Fitting a small helical binder to a MvaI/BcnI endonuclease domain

The target is a MvaI/BcnI restriction endonuclease domain-containing protein from Bacteroidales. The chosen site poses a mixed chemical problem: lysine and arginine side chains lie close to acidic ones, glycine-rich loops expose their backbone, and prolines and a few greasy side chains offer scattered nonpolar footholds. A binder must satisfy all three kinds of surface at once. The structures and outcomes below all come from computer prediction, and no experiment has tested them.

Target sequence: MNENWPEIVADLSPYLKPEAVKGDYLRDIGYCLRYLGWKKTNGTMVFRDVKPSGGDGSGQPDILLCKKGKDGVPSPALPVVIELPDREPSGRLALSMRLLKLDIGLYIGKNIRLYYQAPGYKDEPVCVFTADFQKDDMNGSAICDLLLYDSFSPDKMVDFVTDALRRL

Starting binder, a 79-residue minibinder: SESEHLIAKLAELAALLMKLPNKEFAATMVYNMVYALANPDEDEADDPDAVEITKEIVVKMLAQYGYDPEEMERFLSSN

A model of the two together, with the target as the first chain:
């Protein structure tokens, strides 16, 4: 069990109630990702709502996770779309994935879901993996392992979602 | 202060990038780093090298788009 998962459940479970405010949910998801090693100051965690005047942000994910290459330059790696738990996923994640040309996307709402756009499989990304906000959910532990910045890699993500798709 | 001046130059650069074709994501990335430096919360206030790391990253990022690193360093250091 990844040690971060029970803490993430504790921090985010309060937002599963109808009174939840999206801005507070987004902020606390950002803190969870910060503890997993993603940082705003080095360009590895980018928030849509923090942008210069004149951009409308259409098609940007709520958070874009970026991995630094060997040259120290961050490259887009995983779009994250966040919805309040009483909402169903919109098309925002799929749009973000298409515009960024990223085949894997993360949805965080009433639970955590991985979406995968497999070559030739479907016209749109498919949910291949779901973790519920329960402290003993091994799927949540697996998500944390994938999202640890220091061990994160696009190749690991592809291997994971390819395997998950076969098990559908 | 020197940090405040650099933060202001980076914000100006992000605004210029927003006006260029195909640079909107780069501008958002730069602006996020600037905002974090200007508004440190408890978790990010303990990174004393963040300003220098941010400048280094921005210069390297722009070099991938064909911008001269020495010119970008001069812009970011200018008064």
């Amino acid at each position: 069990m990844n040690e971060n998962w029970p803490e993430i459940v504790a921090d985010l479970s309060p937002y599963l109630k109808p009174e939840a405010v999206k801005g507070d949910y987004l902020r606390d998801i950002g803190y969870c990702l910060r503890y997993l090693g993603w940082k705003k100051t080095n360009g590895t965690m980018v928030f849509r709502d923090v942008k210069p005047s004149g951009g409308d942000g259409s098609g940007q994910p709520d958070i874009l996770l970026c991995k630094k290459g060997k040259d120290g330059v961050p490259s887009p790696a995983l779009p994250v779309v966040i919805e309040l738990p009483d909402r169903e996923p919109s098309g925002r994640l799929a749009l973000s994935m298409r515009l960024l040309k990223l085949d894997i996307g993360l949805y965080i709402g009433k639970n955590i879901r991985l979406y995968y756009q497999a070559p030739g499989y479907k016209d749109e990304p498919v949910c291949v993996f779901t973790a519920d906000f329960q402290k003993d959910d091994m799927n949540g532990s697996a998500i944390c392992d994938l999202l640890l910045y220091d061990s994160f890699s696009p190749d690991k993500m592809v291997d994971f979602v390819t395997d998950a798709l076969r098990r559908l | 202060s020197e940090s405040e001046h650099l933060i202001a130059k980076l914000a100006e650069l992000a605004a210029l990038l927003m006006k260029l074709p195909n640079k909107e994501f780069a501008a958002t990335m730069v602006y996020n780093m600037v905002y974090a430096l200007a508004n440190p919360d408890e978790d990010e206030a303990d990174d004393p090298d963040a300003v220098e790391i941010t400048k280094e990253i921005v210069v390297k990022m722009l070099a991938q788009y064909g911008y001269d690193p020495e010119e970008m360093e001069r812009f970011l250091s200018s008064n």

In the starting model, helix 2 of the binder did most of the work. Its Tyr31 lay against the target's Val50, Lys51 and Pro52, Asn32 hydrogen-bonded to the backbone of Phe47 and Val50, and Phe25 covered Gln60 and Leu100. Nearby, loop residue Glu44 formed a salt bridge with the target's Arg34, while Lys60 on helix 3 touched Val73. This design was the first incumbent, and each variant was compared with the incumbent of its moment.

1. The first replacement was A14W, on helix 1. It was predicted to diminish binding, so the starting design remained the incumbent. Ala14 had only grazed the target's Pro52. Trp14 covered Pro52, Ser53 and Gly54 and hydrogen-bonded to the backbone of Ser53. The local contacts grew, so they do not explain the loss.

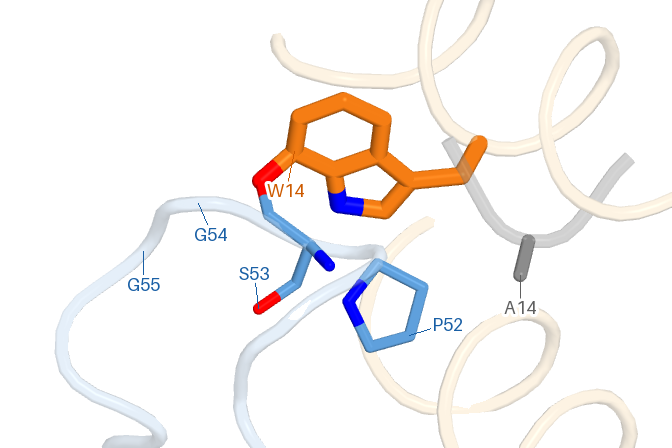
A14W, with the old side chain in gray, the new one in orange and the target's Pro52, Ser53, Gly54 and Gly55 in blue. Only one of the repeated predictions is pictured each time, with dashes for its possible hydrogen bonds; some don't hold up in repeat predictions, and the text doesn't count them.

2. Next came I57N, on helix 3. It was predicted to diminish binding greatly, and the incumbent stood. Ile57 had lightly touched the target's Gly72 and Pro74; with Asn57, the model could no longer place the binder reliably. A likely reason is that a polar amide is a poor substitute for a greasy side chain beside proline.

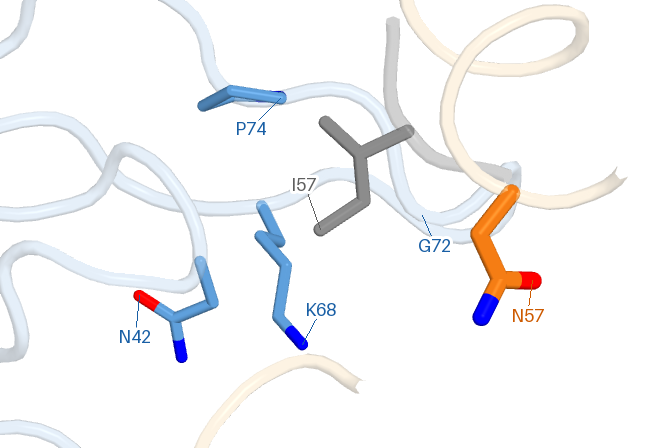
I57N, laid onto the earlier design's pose, near the target's Asn42, Lys68, Gly72 and Pro74.

3. This variant carried two replacements, F25L on helix 2 and E44H in the loop after it. Together they were predicted to diminish binding severely, leaving the incumbent unchanged. Phe25 had covered the target's Gln60 and Leu100, and Glu44 had paired with Arg34 while touching Thr41. No dependable placement emerged for the variant. Losing Glu44's negative charge may have hurt, but the two effects cannot be separated.

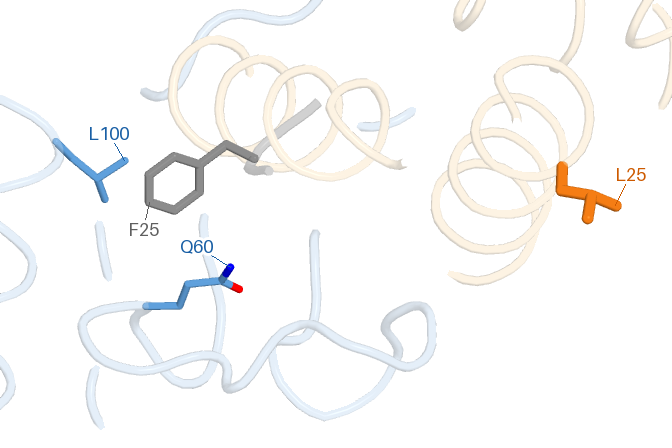
F25L, laid onto the earlier design's pose, near the target's Gln60 and Leu100.

4. A36I placed a larger, greasy side chain on helix 2. Binding was predicted to be much diminished, and the incumbent was kept. Ala36 had sat lightly against the target's Lys40 and Thr41, whereas the Ile36 variant had no trustworthy pose. Plausibly, added nonpolar bulk suits these polar neighbors badly.

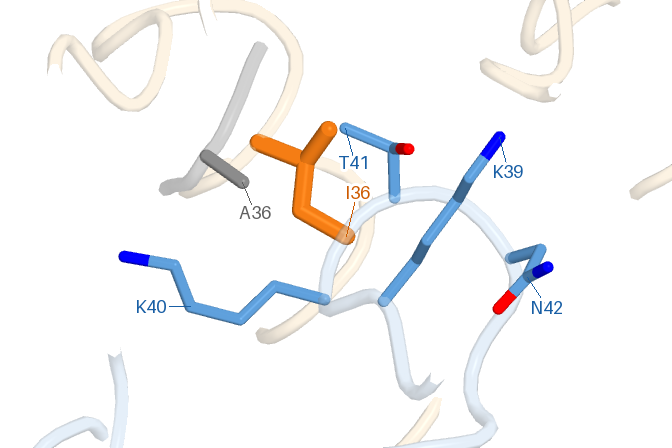
A36I, laid onto the earlier design's pose, near the target's Lys39, Lys40, Thr41 and Asn42.

5. Q64R, on helix 3, exchanged a neutral side chain for a longer, positively charged one. It was predicted to boost binding and became the new incumbent. Gln64 had brushed the target's Val73; Arg64 brushed Ser75 instead. Such slight contacts do not account for the gain.

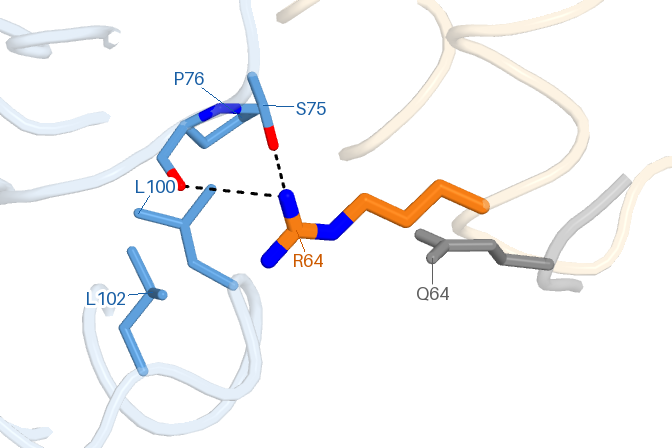
Q64R, near the target's Ser75, Pro76, Leu100 and Leu102.

6. Y31R replaced an aromatic side chain in helix 2 with a charged one. The prediction was a large loss of binding, so the Arg64 design stayed the incumbent. Tyr31 had rested on the target's Pro52. Arg31 gave up that contact for a salt bridge with Asp49, which evidently did not compensate. An aromatic ring probably suits the proline better.

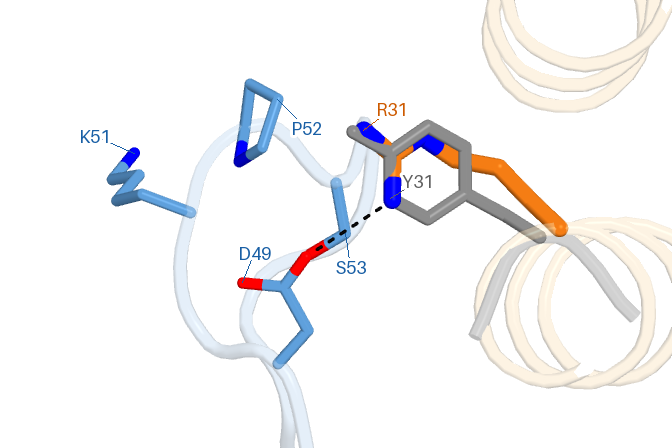
Y31R, near the target's Asp49, Lys51, Pro52 and Ser53.

7. N22S shortened a polar side chain near the start of helix 2. It was predicted to diminish binding, and the incumbent held its place. Neither Asn22 nor Ser22 had a steady contact with the target. Elsewhere, binder Thr28 gained contact with Pro52, and Met29 with Gln60 and Pro61. Nothing in these contacts explains the decline.

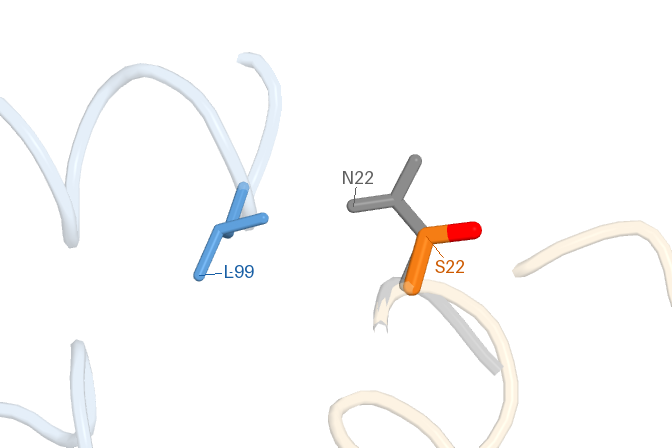
N22S, near the target's Leu99.

8. Two replacements were combined here: A36E on helix 2 and R64S on helix 3. The pair was predicted to diminish binding, and the incumbent was retained. Glu36 lay along the target's Lys40, where Ala36 had hardly reached, while Ser64 had only light contact with Ser75 and Pro76. Losing Arg64's length and charge may have outweighed any gain at position 36, but this variant cannot tell them apart.

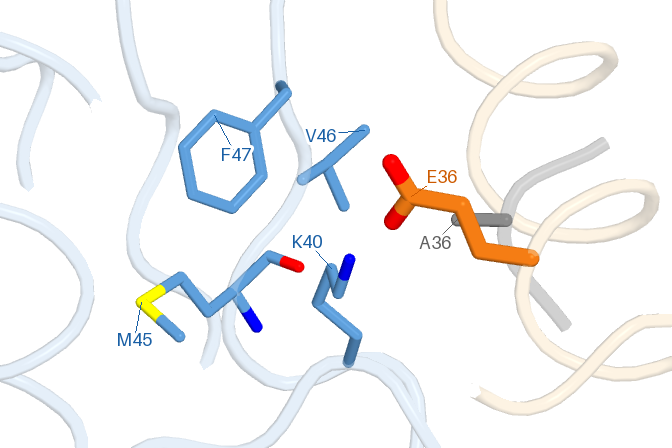
A36E, near the target's Lys40, Met45, Val46 and Phe47.

9. L37V trimmed a greasy side chain at the end of helix 2. It was predicted to boost binding strongly, and it took over as the incumbent. Both Leu37 and Val37 touched the target's Thr41. Binder Ala11 also gained contact with Pro52, and Tyr65 with Pro76. The smaller side chain may simply fit better, though the contacts do not account for so large an effect.

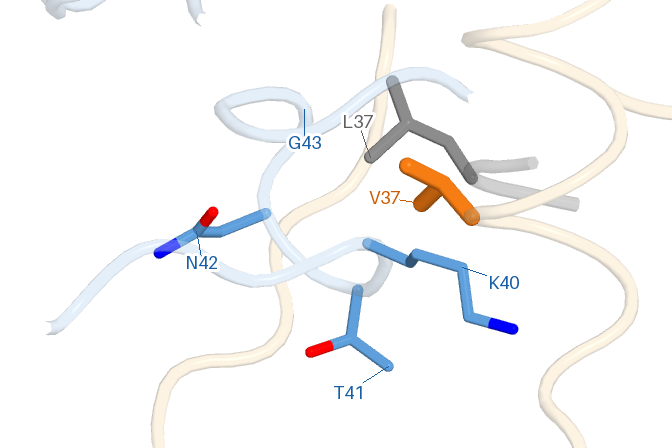
L37V, near the target's Lys40, Thr41, Asn42 and Gly43.

10. F25A and A36Q, both on helix 2, were introduced together. They were predicted to boost binding, and the double variant became the incumbent. Ala25 kept its backbone hydrogen bond to the target's Gln60 and its contact with Leu99, but lost Phe25's contact with Leu100. Gln36 hydrogen-bonded to the backbone of Lys40, Met45 and Phe47, where Ala36 had done little. Those new bonds are a plausible source of the gain, though neither replacement was tested alone.

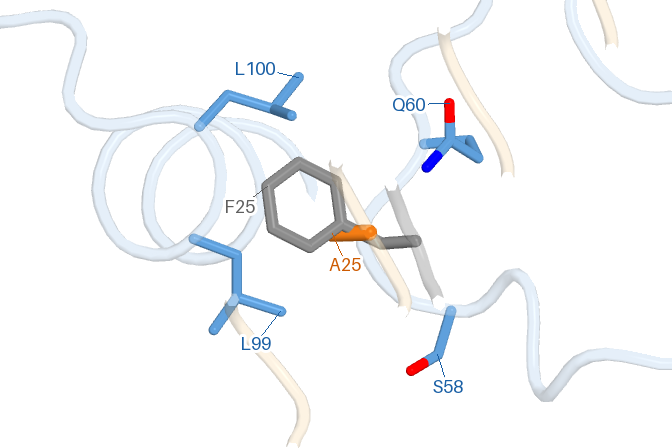
F25A, near the target's Ser58, Gln60, Leu99 and Leu100.

11. Y31H returned to the position facing Pro52, this time with a smaller aromatic ring. It was predicted to diminish binding, so the incumbent did not change. Tyr31 had touched Lys51, Pro52 and Ser53 and hydrogen-bonded to the backbone of Lys51 and Pro52. His31 kept contact with Lys51 and Ser53 only. Aromaticity alone seems not to be enough; tyrosine's size and hydroxyl probably matter too.

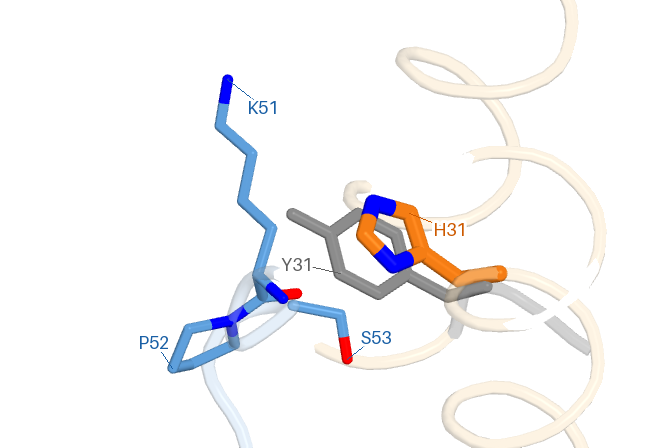
Y31H, near the target's Lys51, Pro52 and Ser53.

12. N32D on helix 2 was paired with E44F in the following loop. Predicted binding was greatly diminished, and the incumbent remained. Asn32 had touched the target's Arg48 and hydrogen-bonded to the backbone of Asp49; Glu44 had formed a salt bridge with Lys40. The variant lacked a believable pose. Removing Glu44's charge beside a lysine may have contributed, but so may the change at Asn32.

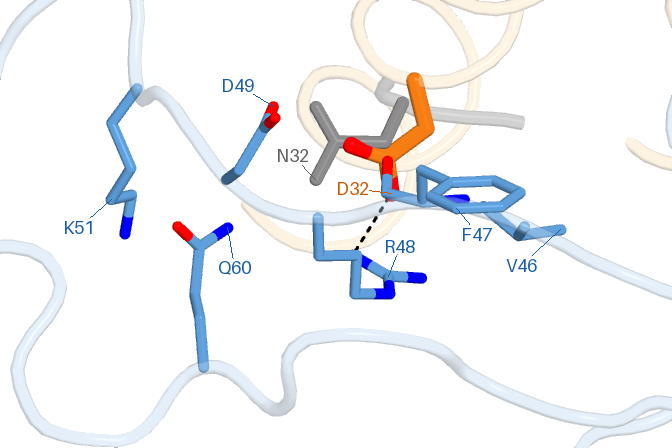
N32D, laid near the target's Val46, Phe47, Arg48, Asp49, Lys51 and Gln60.

13. V37W put a large aromatic side chain where valine had been. It was predicted to diminish binding, and the incumbent was kept. Val37 had touched only Thr41. Trp37 reached Thr41, Asn42, Gly43 and Pro74 and hydrogen-bonded to the backbone of Thr41. Meanwhile, binder Ala11, Met18 and Pro21 lost their contacts with Ser53, Gly55 and Leu99. The bulky ring may have gained local contact at the expense of the wider fit.

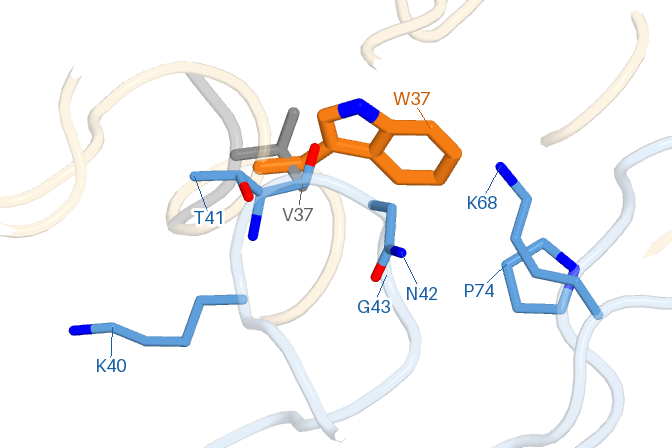
V37W, near the target's Lys40, Thr41, Asn42, Gly43, Lys68 and Pro74.

14. D41W replaced an acidic loop residue with a large, neutral one. It was predicted to diminish binding drastically, leaving the incumbent in place. Asp41 had formed a salt bridge with the target's Lys40. Trp41 had no steady contact, and the binder settled in a different pose. Loss of the opposite charge facing Lys40 is a reasonable explanation.

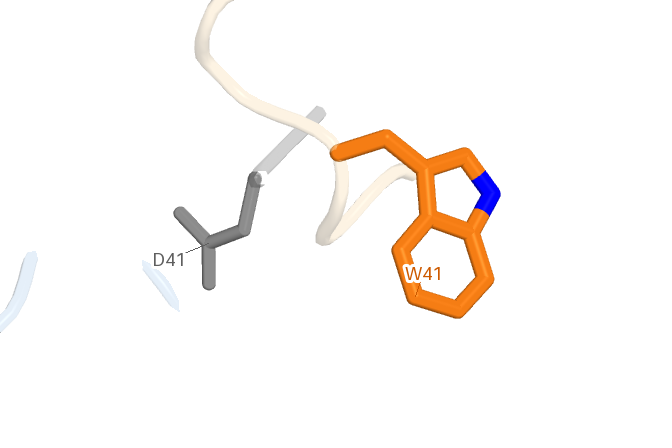
D41W, with the old binder laid onto the new pose and no target residue close enough to be drawn.

15. E24D kept the negative charge on helix 2 but shortened the side chain. It was predicted to diminish binding, and the incumbent survived. Glu24 had touched Gly55 and Asp56 and hydrogen-bonded to the backbone of Asp56 and Gly57. Asp24 kept only the bond to Asp56's backbone, still close to that residue's like charge. The shorter reach probably cost the other contacts.

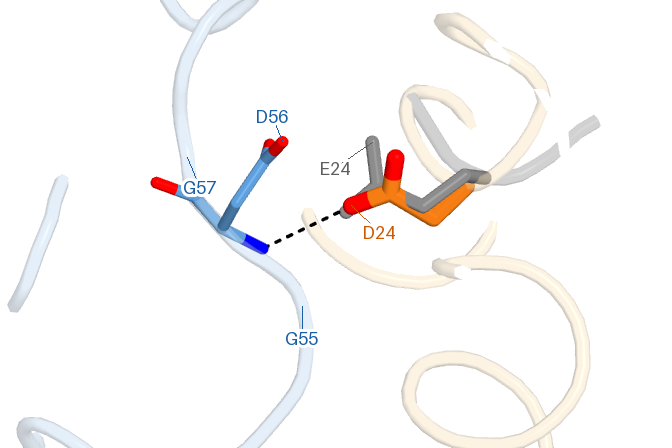
E24D, near the target's Gly55, Asp56 and Gly57.

The overall best was therefore the design combining Q64R, L37V, F25A and A36Q, with predicted binding far stronger than the starting binder's.

Final binder: SESEHLIAKLAELAALLMKLPNKEAAATMVYNMVYQVANPDEDEADDPDAVEITKEIVVKMLARYGYDPEEMERFLSSN

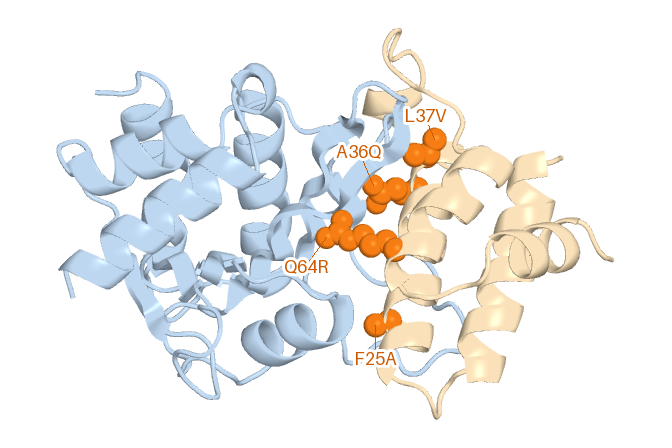
The final complex, with the target in pale blue, the binder in pale orange and the side chains that differ from the start as orange spheres.

What this target wants from a binder, as far as the predictions favor anything, is a helix 2 that reads exposed backbone without crowding it. Position 31 favors tyrosine over arginine or histidine beside Lys51 and Pro52. Position 24 favors glutamate's reach over aspartate's, despite nearby Asp56. At position 37, compact valine is preferred to leucine or tryptophan. Position 36 appears to suit glutamine, which can bond to the backbone of Lys40, Met45 and Phe47, while isoleucine should be avoided; the glutamine evidence came with F25A.

Around Lys39 and Lys40, acidic loop residues are sensible: Asp41 has direct support, while support for Glu44 comes only from paired replacements. On helix 3, keep Ile57 nonpolar near Val73, and favor Arg64, which in the final model hydrogen-bonds to Ser75 and the backbone of Pro76. Finally, do not assume that more contact means better binding: tryptophan at positions 14 and 37 touched more of the target, yet both variants were predicted to bind less well.